The site on this conserved domain protein from Aquificota poses a mixed chemical problem. Its strands and loops put hydrophobic side chains next to charged ones and exposed backbone, so a binder has to cover greasy surface without stranding polar groups away from water.

Target sequence: MEIKVKYRGKEQVLRFDKEKVTASDILKALGLSSEHAFVAKNGEIASEDEIISPEDSIKVVNAISGG

Starting design, an 87-residue helical minibinder: SNFVKKLFNKVIEEIKEEEPETPFTRELIDILEQAIDVFEDFSPENVIEGLELLEKKNKKNIKDEKDKKLLEKYINKLLEGVRKQMQ

Computed backbone of the complex, before any changes:
């Protein structure tokens, strides 16, 4: 499954070898912690266990960033 | 929505004018610039939720009381601006 993600103004494609991808999986793939980051799905905050599909508009905010 | 970009940019400019340029104030500006892109398609209610979550996550990791107060100050200005948009 491939998920398009916007993070810090850049689009990238994340690839997962599983059918159920969660917001937590998105953060892990970006090297981010749910302690310091969150996912927005289709204009709403997504919980860590929310299921993500390829059609979703996915954006990430990292609250504390090392750049 | 245009109101997010307008409001957040106003607050970002206030930070640049009123606060010293430090690693923390640069990080605060960066976080708010990221938030513009993410919140632009949010409803005002969802922007409130996003701002509160953003503050909560940042506050846990800020040790300096001065920096913590700066975060609180500017998040509150943003929250006030969003609430006025809802009136």
């Amino acid at each position: 499954m491939e998920i398009k993600v916007k993070y810090r103004g850049k689009e990238q494609v994340l690839r997962f070898d599983k059918e159920k991808v969660t917001a937590s999986d998105i953060l892990k793939a970006l090297g981010l912690s749910s302690e310091h980051a969150f996912v927005a799905k289709n204009g709403e905050i997504a919980s860590e266990d929310e299921i993500i599909s390829p059609e979703d508009s996915i954006k990430v905010v990292n609250a504390i960033s090392g750049g | 929505s245009n109101f997010v970009k307008k409001l957040f940019n106003k607050v970002i400019e206030e930070i640049k004018e009123e606060e010293p340029e430090t690693p923390f104030t640069r990080e605060l500006i960066d976080i708010l610039e990221q938030a513009i892109d993410v919140f632009e398609d949010f409803s005002p209610e969802n922007v409130i939720e996003g701002l509160e979550l953003l503050e909560k996550k940042n506050k846990k990791n800020i040790k300096d009381e001065k920096d913590k107060k700066l975060l609180e100050k500017y998040i509150n200005k943003l929250l006030e601006g969003v609430r006025k948009q809802m009136q």

All structures and binding outcomes here are computed, not measured. Every change is made in the binder, and each candidate is compared with the working design, meaning the best one so far.

## Candidate 1

Here's the takeaway for D41→E: predicted binding holds steady. On helix 2, aspartate only grazes target G43 and K59, while the longer glutamate makes a salt bridge to K59. An exposed ion pair may gain little over contact with water. D41 stays.

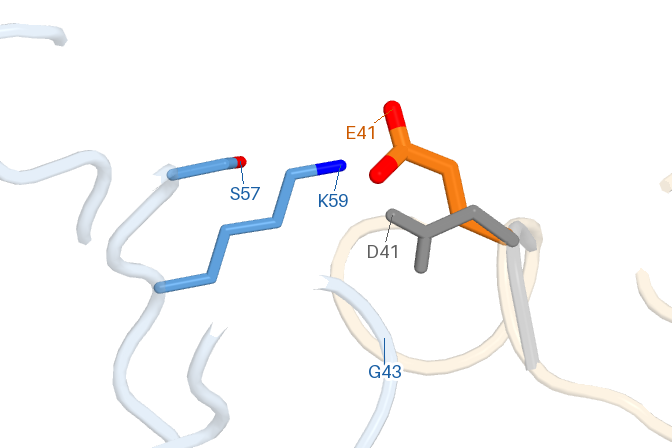
D41→E, with the old side chain gray, the new one orange, and target G43, S57 and K59 blue. Dashes in these pictures mark polar contacts in a single prediction; a bond that most other predictions lack is treated as absent in the text.

## Candidate 2

With F42→Q + K60→R, modelled binding appears greatly diminished. The binder's loop residue F42 lies against target A40, G43, E44 and I45, of which glutamine keeps only G43. On helix 3, arginine loses the lysine's salt bridge to target E35. Either loss could matter, and neither change is kept.

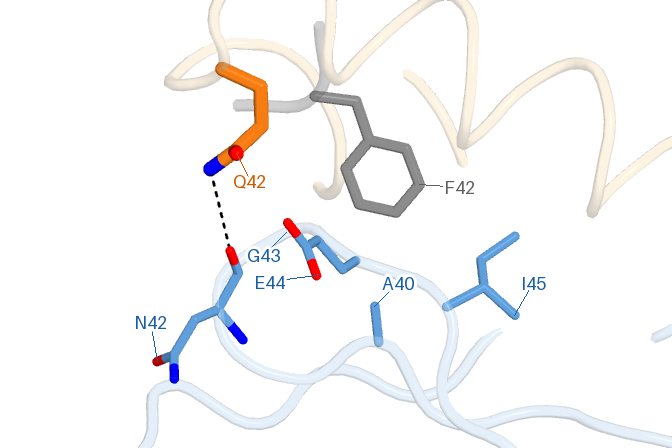
F42→Q beside target A40, G43, E44 and I45.

## Candidate 3

The F42→S + K57→L form is predicted to grip the target far less tightly. Serine trades the ring's broad contact for a hydrogen bond to the backbone of target G43. On helix 3, K57 bonds to the backbone of target S34 and rests against A37 and F38, whereas leucine merely skims that area. Both sites lose packing, so the blame can't be divided.

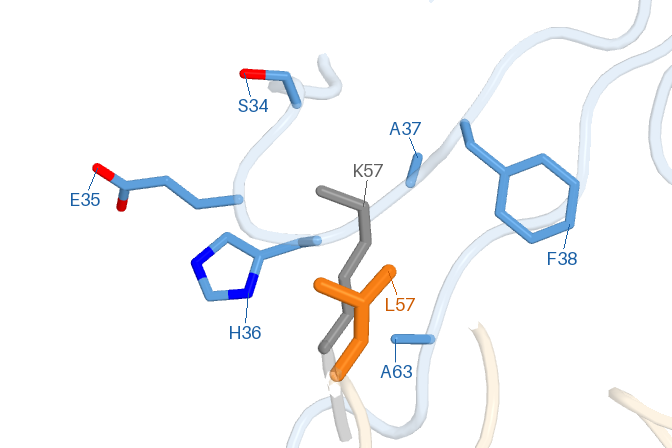
K57→L among target S34, E35, A37 and F38.

## Candidate 4

The F42→D + K57→E variant is a much weaker predicted binder than the working design. Aspartate hardly reaches target G43, and glutamate keeps target F38 but lets go of S34 and A37. Carboxylates are costly to pull out of water, which plausibly adds to the lost packing.

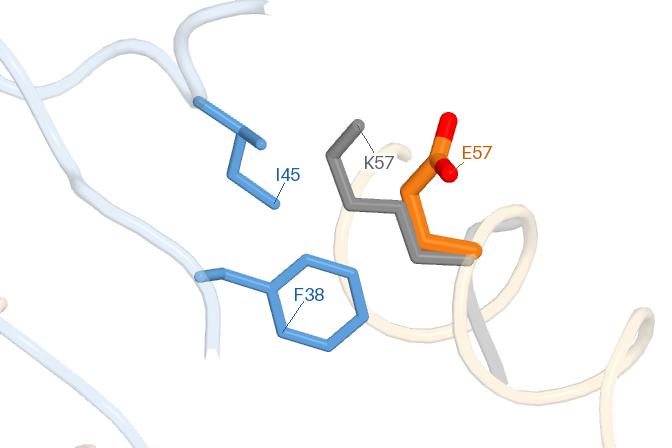
K57→E near target F38 and I45, with the old binder overlaid on the new pose.

## Candidate 5

For F42→Y + L53→W, the takeaway is that predicted binding deteriorates sharply. Tyrosine hydrogen-bonds to the backbone of target E44 but gives up A40 and I45. Tryptophan, on helix 3, touches target F38 and I45 just as leucine does. The trouble could be the hydroxyl, the larger indole, or both.

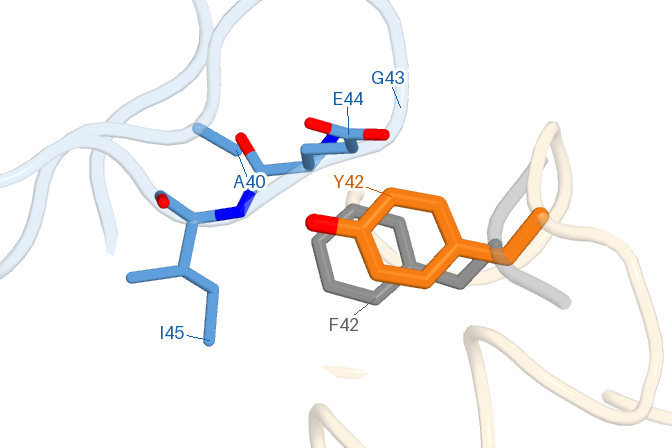
F42→Y with target A40, G43, E44 and I45.

## Candidate 6

In the presence of F42→K + K57→N, computed binding appears far weaker. The model can't place this binder reliably, so there are no new contacts from which to explain the result.

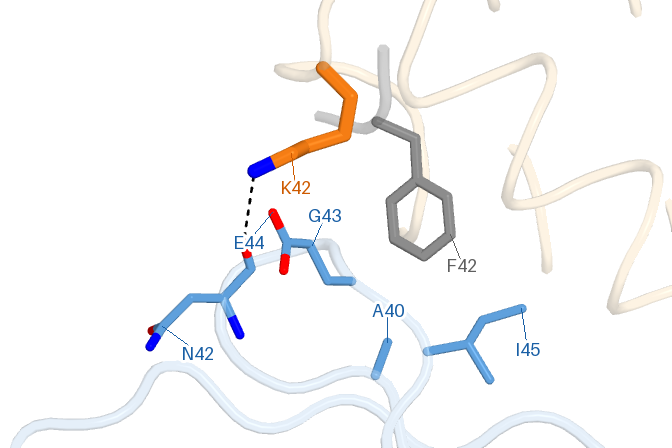
F42→K alongside target A40, G43, E44 and I45.

## Candidate 7

The N46→T + I75→M form is expected to grip more tightly. On helix 3, asparagine bonds to the backbone of target G43; threonine instead bonds to target E44 and leans on I45, a good use of a hydroxyl paired with a methyl. Position 75, on helix 4, makes no lasting target contact before or after. Threonine is the more obvious explanation, but methionine could act through the fold. Both enter the working design.

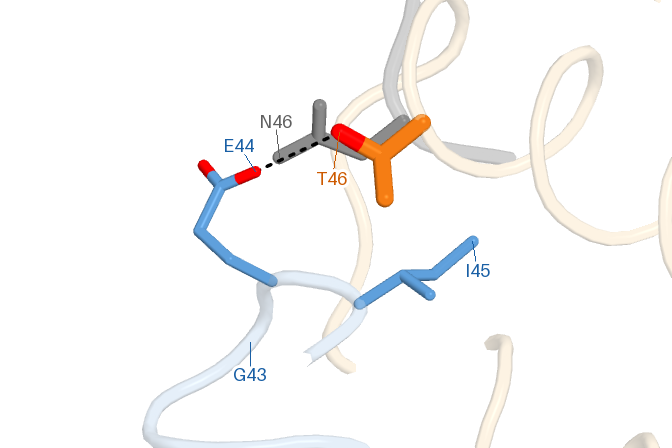
N46→T next to target G43, E44 and I45.

## Candidate 8

The I31→V variant is about level with the working design in predicted binding. This helix 2 position loses target N62 but still covers A63 and I64, so the smaller branched side chain seems sufficient. I31 stays.

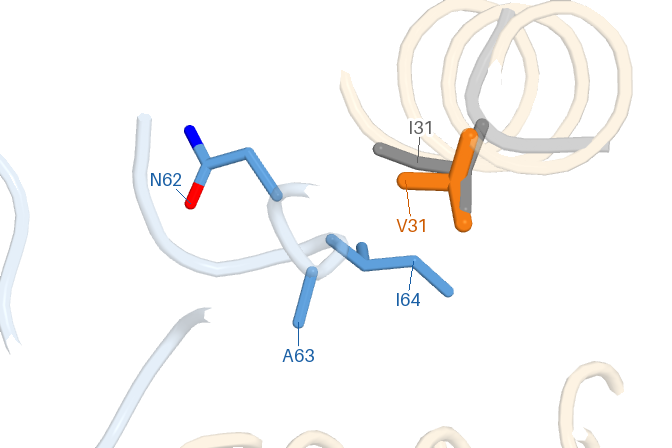
I31→V facing target N62, A63 and I64.

## Candidate 9

Here's the takeaway for D37→W + E49→I: modelled binding deteriorates. On helix 2, tryptophan spreads over target K6, Y7 and G9 and keeps the backbone hydrogen bond to target K59, but forfeits aspartate's salt bridge with K6. Isoleucine, on helix 3, firms up a faint contact with target I45. The extra packing may not repay the lost charge pairing, though neither change is tested alone.

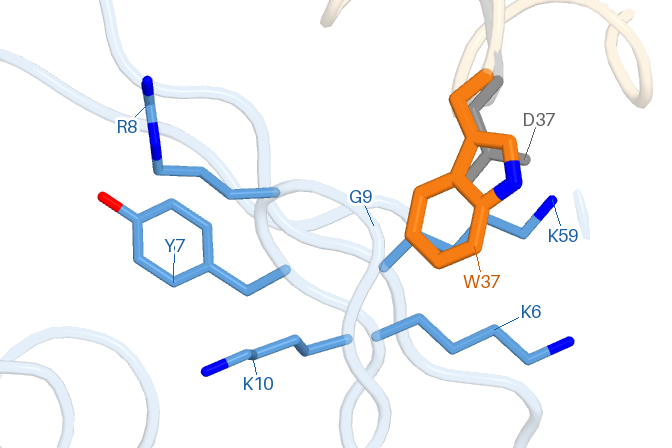
D37→W near target K6, Y7, G9 and K59.

## Candidate 10

With I31→H + T46→L, predicted binding appears essentially unaffected. Histidine still covers target A63 and I64 and bonds to the backbone of N62. Leucine lies against target E44 and I45 without threonine's hydrogen bond. Both may be tolerated, or their effects may cancel. Neither is adopted.

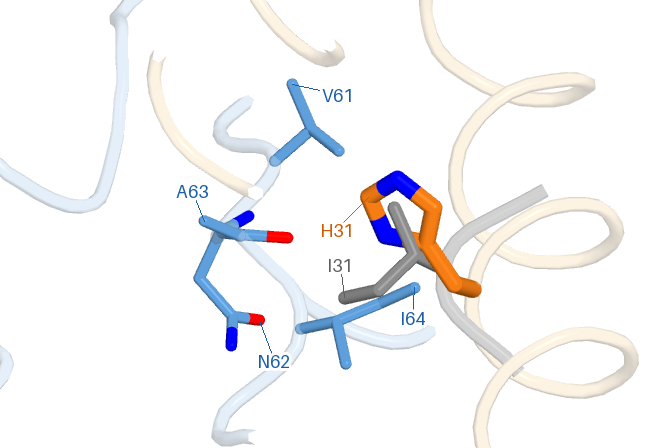
I31→H beside target V61, N62, A63 and I64.

## Candidate 11

The F42→K form grips far less tightly in the model. Lysine bonds to the backbone of target N42 and touches G43, but abandons A40, E44 and I45. This change comes alone, so position 42 is responsible. The likely lesson is that a charged side chain with a hydrogen bond can't replace nonpolar cover here.

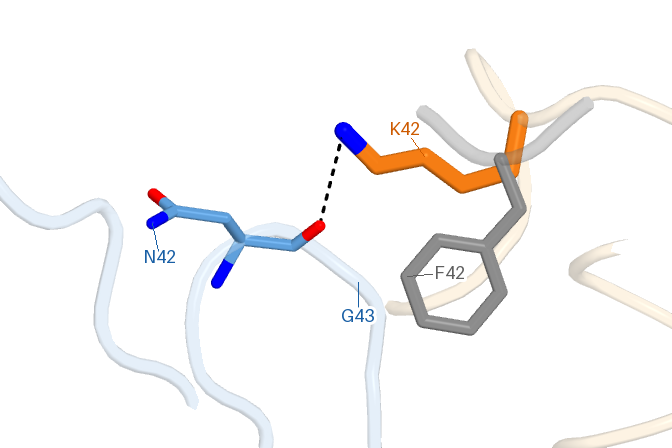
F42→K by target N42 and G43, with the old binder overlaid on the new pose.

## Candidate 12

The Q34→R variant is much the same as the working design in computed binding. On helix 2, glutamine both touches and hydrogen-bonds to target R8. Arginine stays in contact but brings like charges together, and binder D30 loses its salt bridge to R8. The contacts don't explain why this costs so little. The change isn't kept.

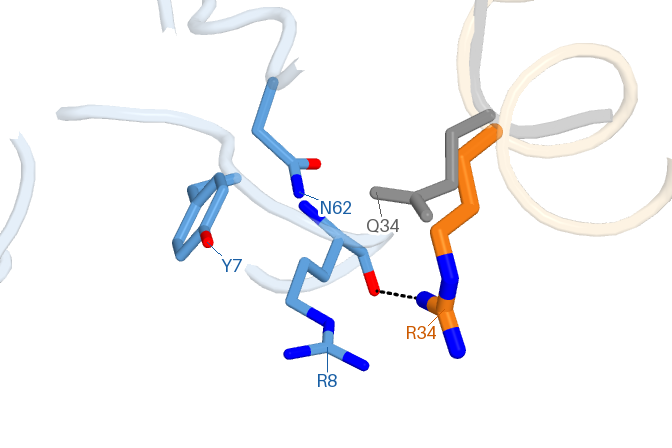
Q34→R with target Y7, R8 and N62.

## Candidate 13

For F24→I + V38→L, the upshot is that predicted binding deteriorates. Both sit on helix 2. Isoleucine only brushes target I64, where phenylalanine rests firmly. Leucine adds target F38 and A40 to valine's K59 and V61, while binder F42 and T46 lose interactions with target E44. Lost cover or crowding could be responsible.

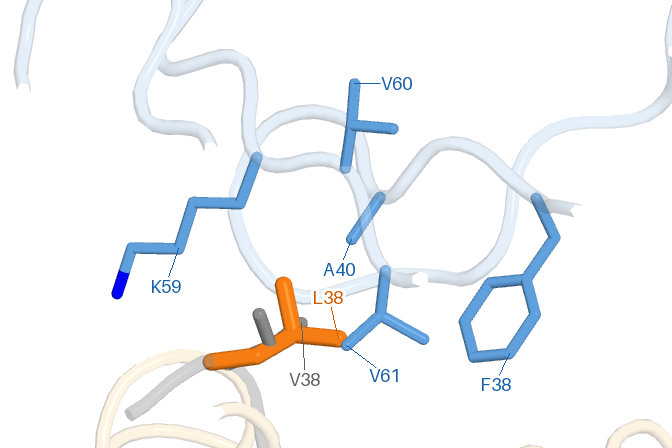
V38→L among target F38, A40, K59 and V61.

## Candidate 14

In the presence of Q34→N, modelled binding appears enhanced. Asparagine, one methylene shorter, still lies against target R8 but no longer hydrogen-bonds to it. The contacts offer no clear reason for the gain, although the smaller amide may fit more comfortably. N34 joins the working design.

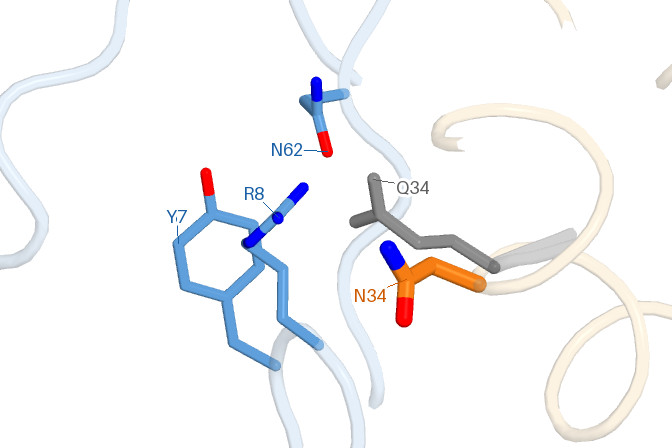
Q34→N near target Y7, R8 and N62.

## Candidate 15

The I31→V form of this updated design is predicted to grip about as tightly. Isoleucine and valine both meet target A63 and I64, again suggesting that the extra carbon contributes little. I31 remains.

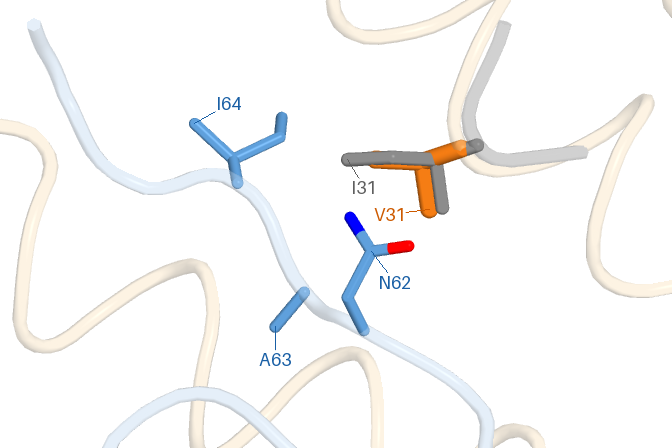
I31→V alongside target N62, A63 and I64.

## Candidate 16

The N58→S variant is a stronger predicted binder than the working design. On helix 3, serine gives up target A63 but still touches I64 and bonds to its backbone. Elsewhere, binder I31, D37 and N61 gain contact with target N62, K6 and S65, respectively. A shorter side chain making the same bond may let the helices settle closer. S58 is carried forward.

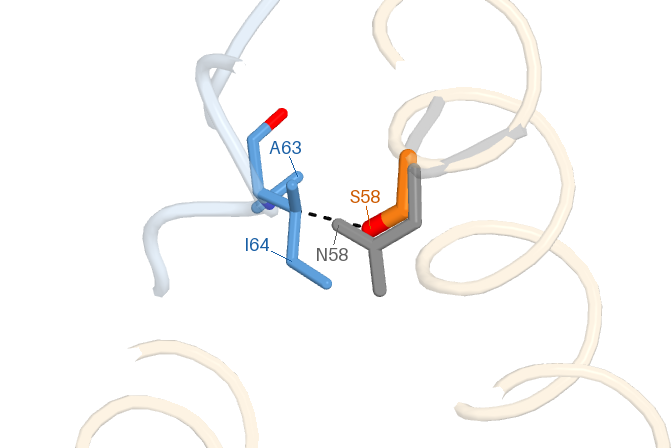
N58→S beside target A63 and I64.

## Candidate 17

Here's the takeaway for F42→M: computed binding holds steady. Methionine keeps target G43 and I45 while releasing A40 and E44. Set beside the lysine result, this suggests that nonpolar contact with I45 matters more than an aromatic ring. F42 stays.

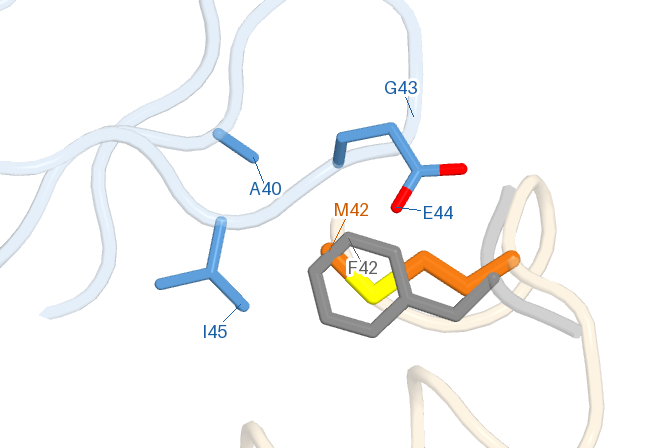
F42→M with target A40, G43, E44 and I45.

## Candidate 18

With L54→M, predicted binding appears about the same. On helix 3, leucine touches target A63, whereas methionine reaches target F38 and V61. That looks like an even exchange of hydrophobic contacts, and L54 stays.

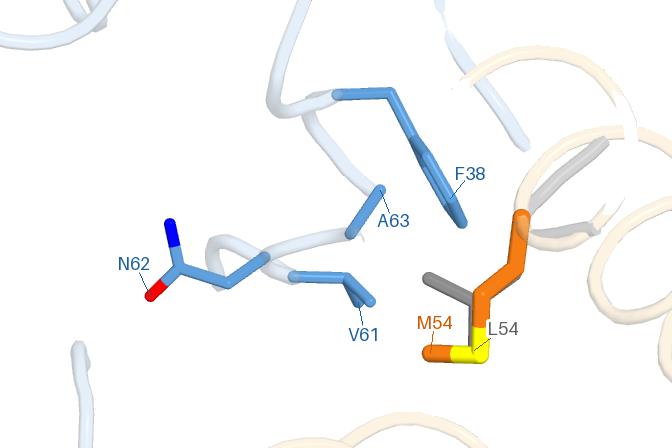
L54→M among target F38, V61, N62 and A63.

## The resulting design

The best design overall is candidate 16, carrying Q34→N + N46→T + N58→S + I75→M. It is predicted to bind far better than the start, with a confidently modelled interface.

Final sequence: SNFVKKLFNKVIEEIKEEEPETPFTRELIDILENAIDVFEDFSPETVIEGLELLEKKSKKNIKDEKDKKLLEKYMNKLLEGVRKQMQ

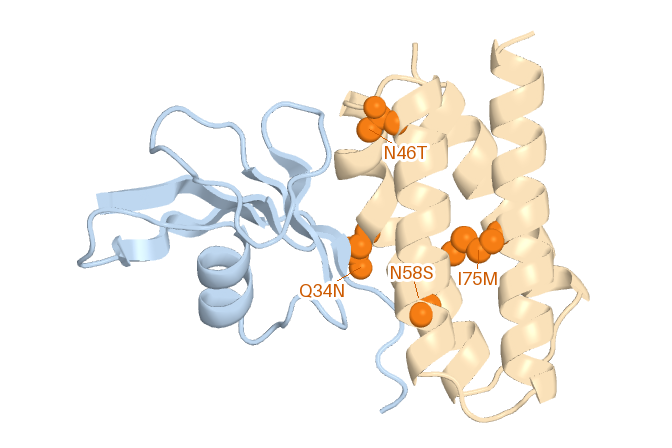
The whole final complex, with the target pale blue, the binder pale orange, and side chains that differ from the start as orange spheres.

So what does this target want? The predictions favor a sizeable nonpolar side chain, phenylalanine or methionine, at binder position 42 to cover target G43 and I45. They also favor compact polar residues: asparagine at 34 against target R8, and serine at 58 bonding to the backbone of target I64. Threonine at 46, beside target I45, is favored too, though its benefit is seen only together with M75.

Around these, binder F24, I31, V38, F39, L53 and L54 supply hydrophobic cover for target F38, V61, A63 and I64, with some latitude at 31 and 54. Binder D30, D37 and D41 pair with target R8, K6 and K59, and binder K57 bonds to the backbone of target S34.

The predictions argue most clearly against lysine at 42. Glutamine, serine, aspartate and tyrosine there also fare badly, as do replacements of K57, but always in paired changes. Be wary of extra bulk at binder positions 37, 38 and 53, with the same caveat. An added contact or salt bridge doesn't by itself mean better predicted binding.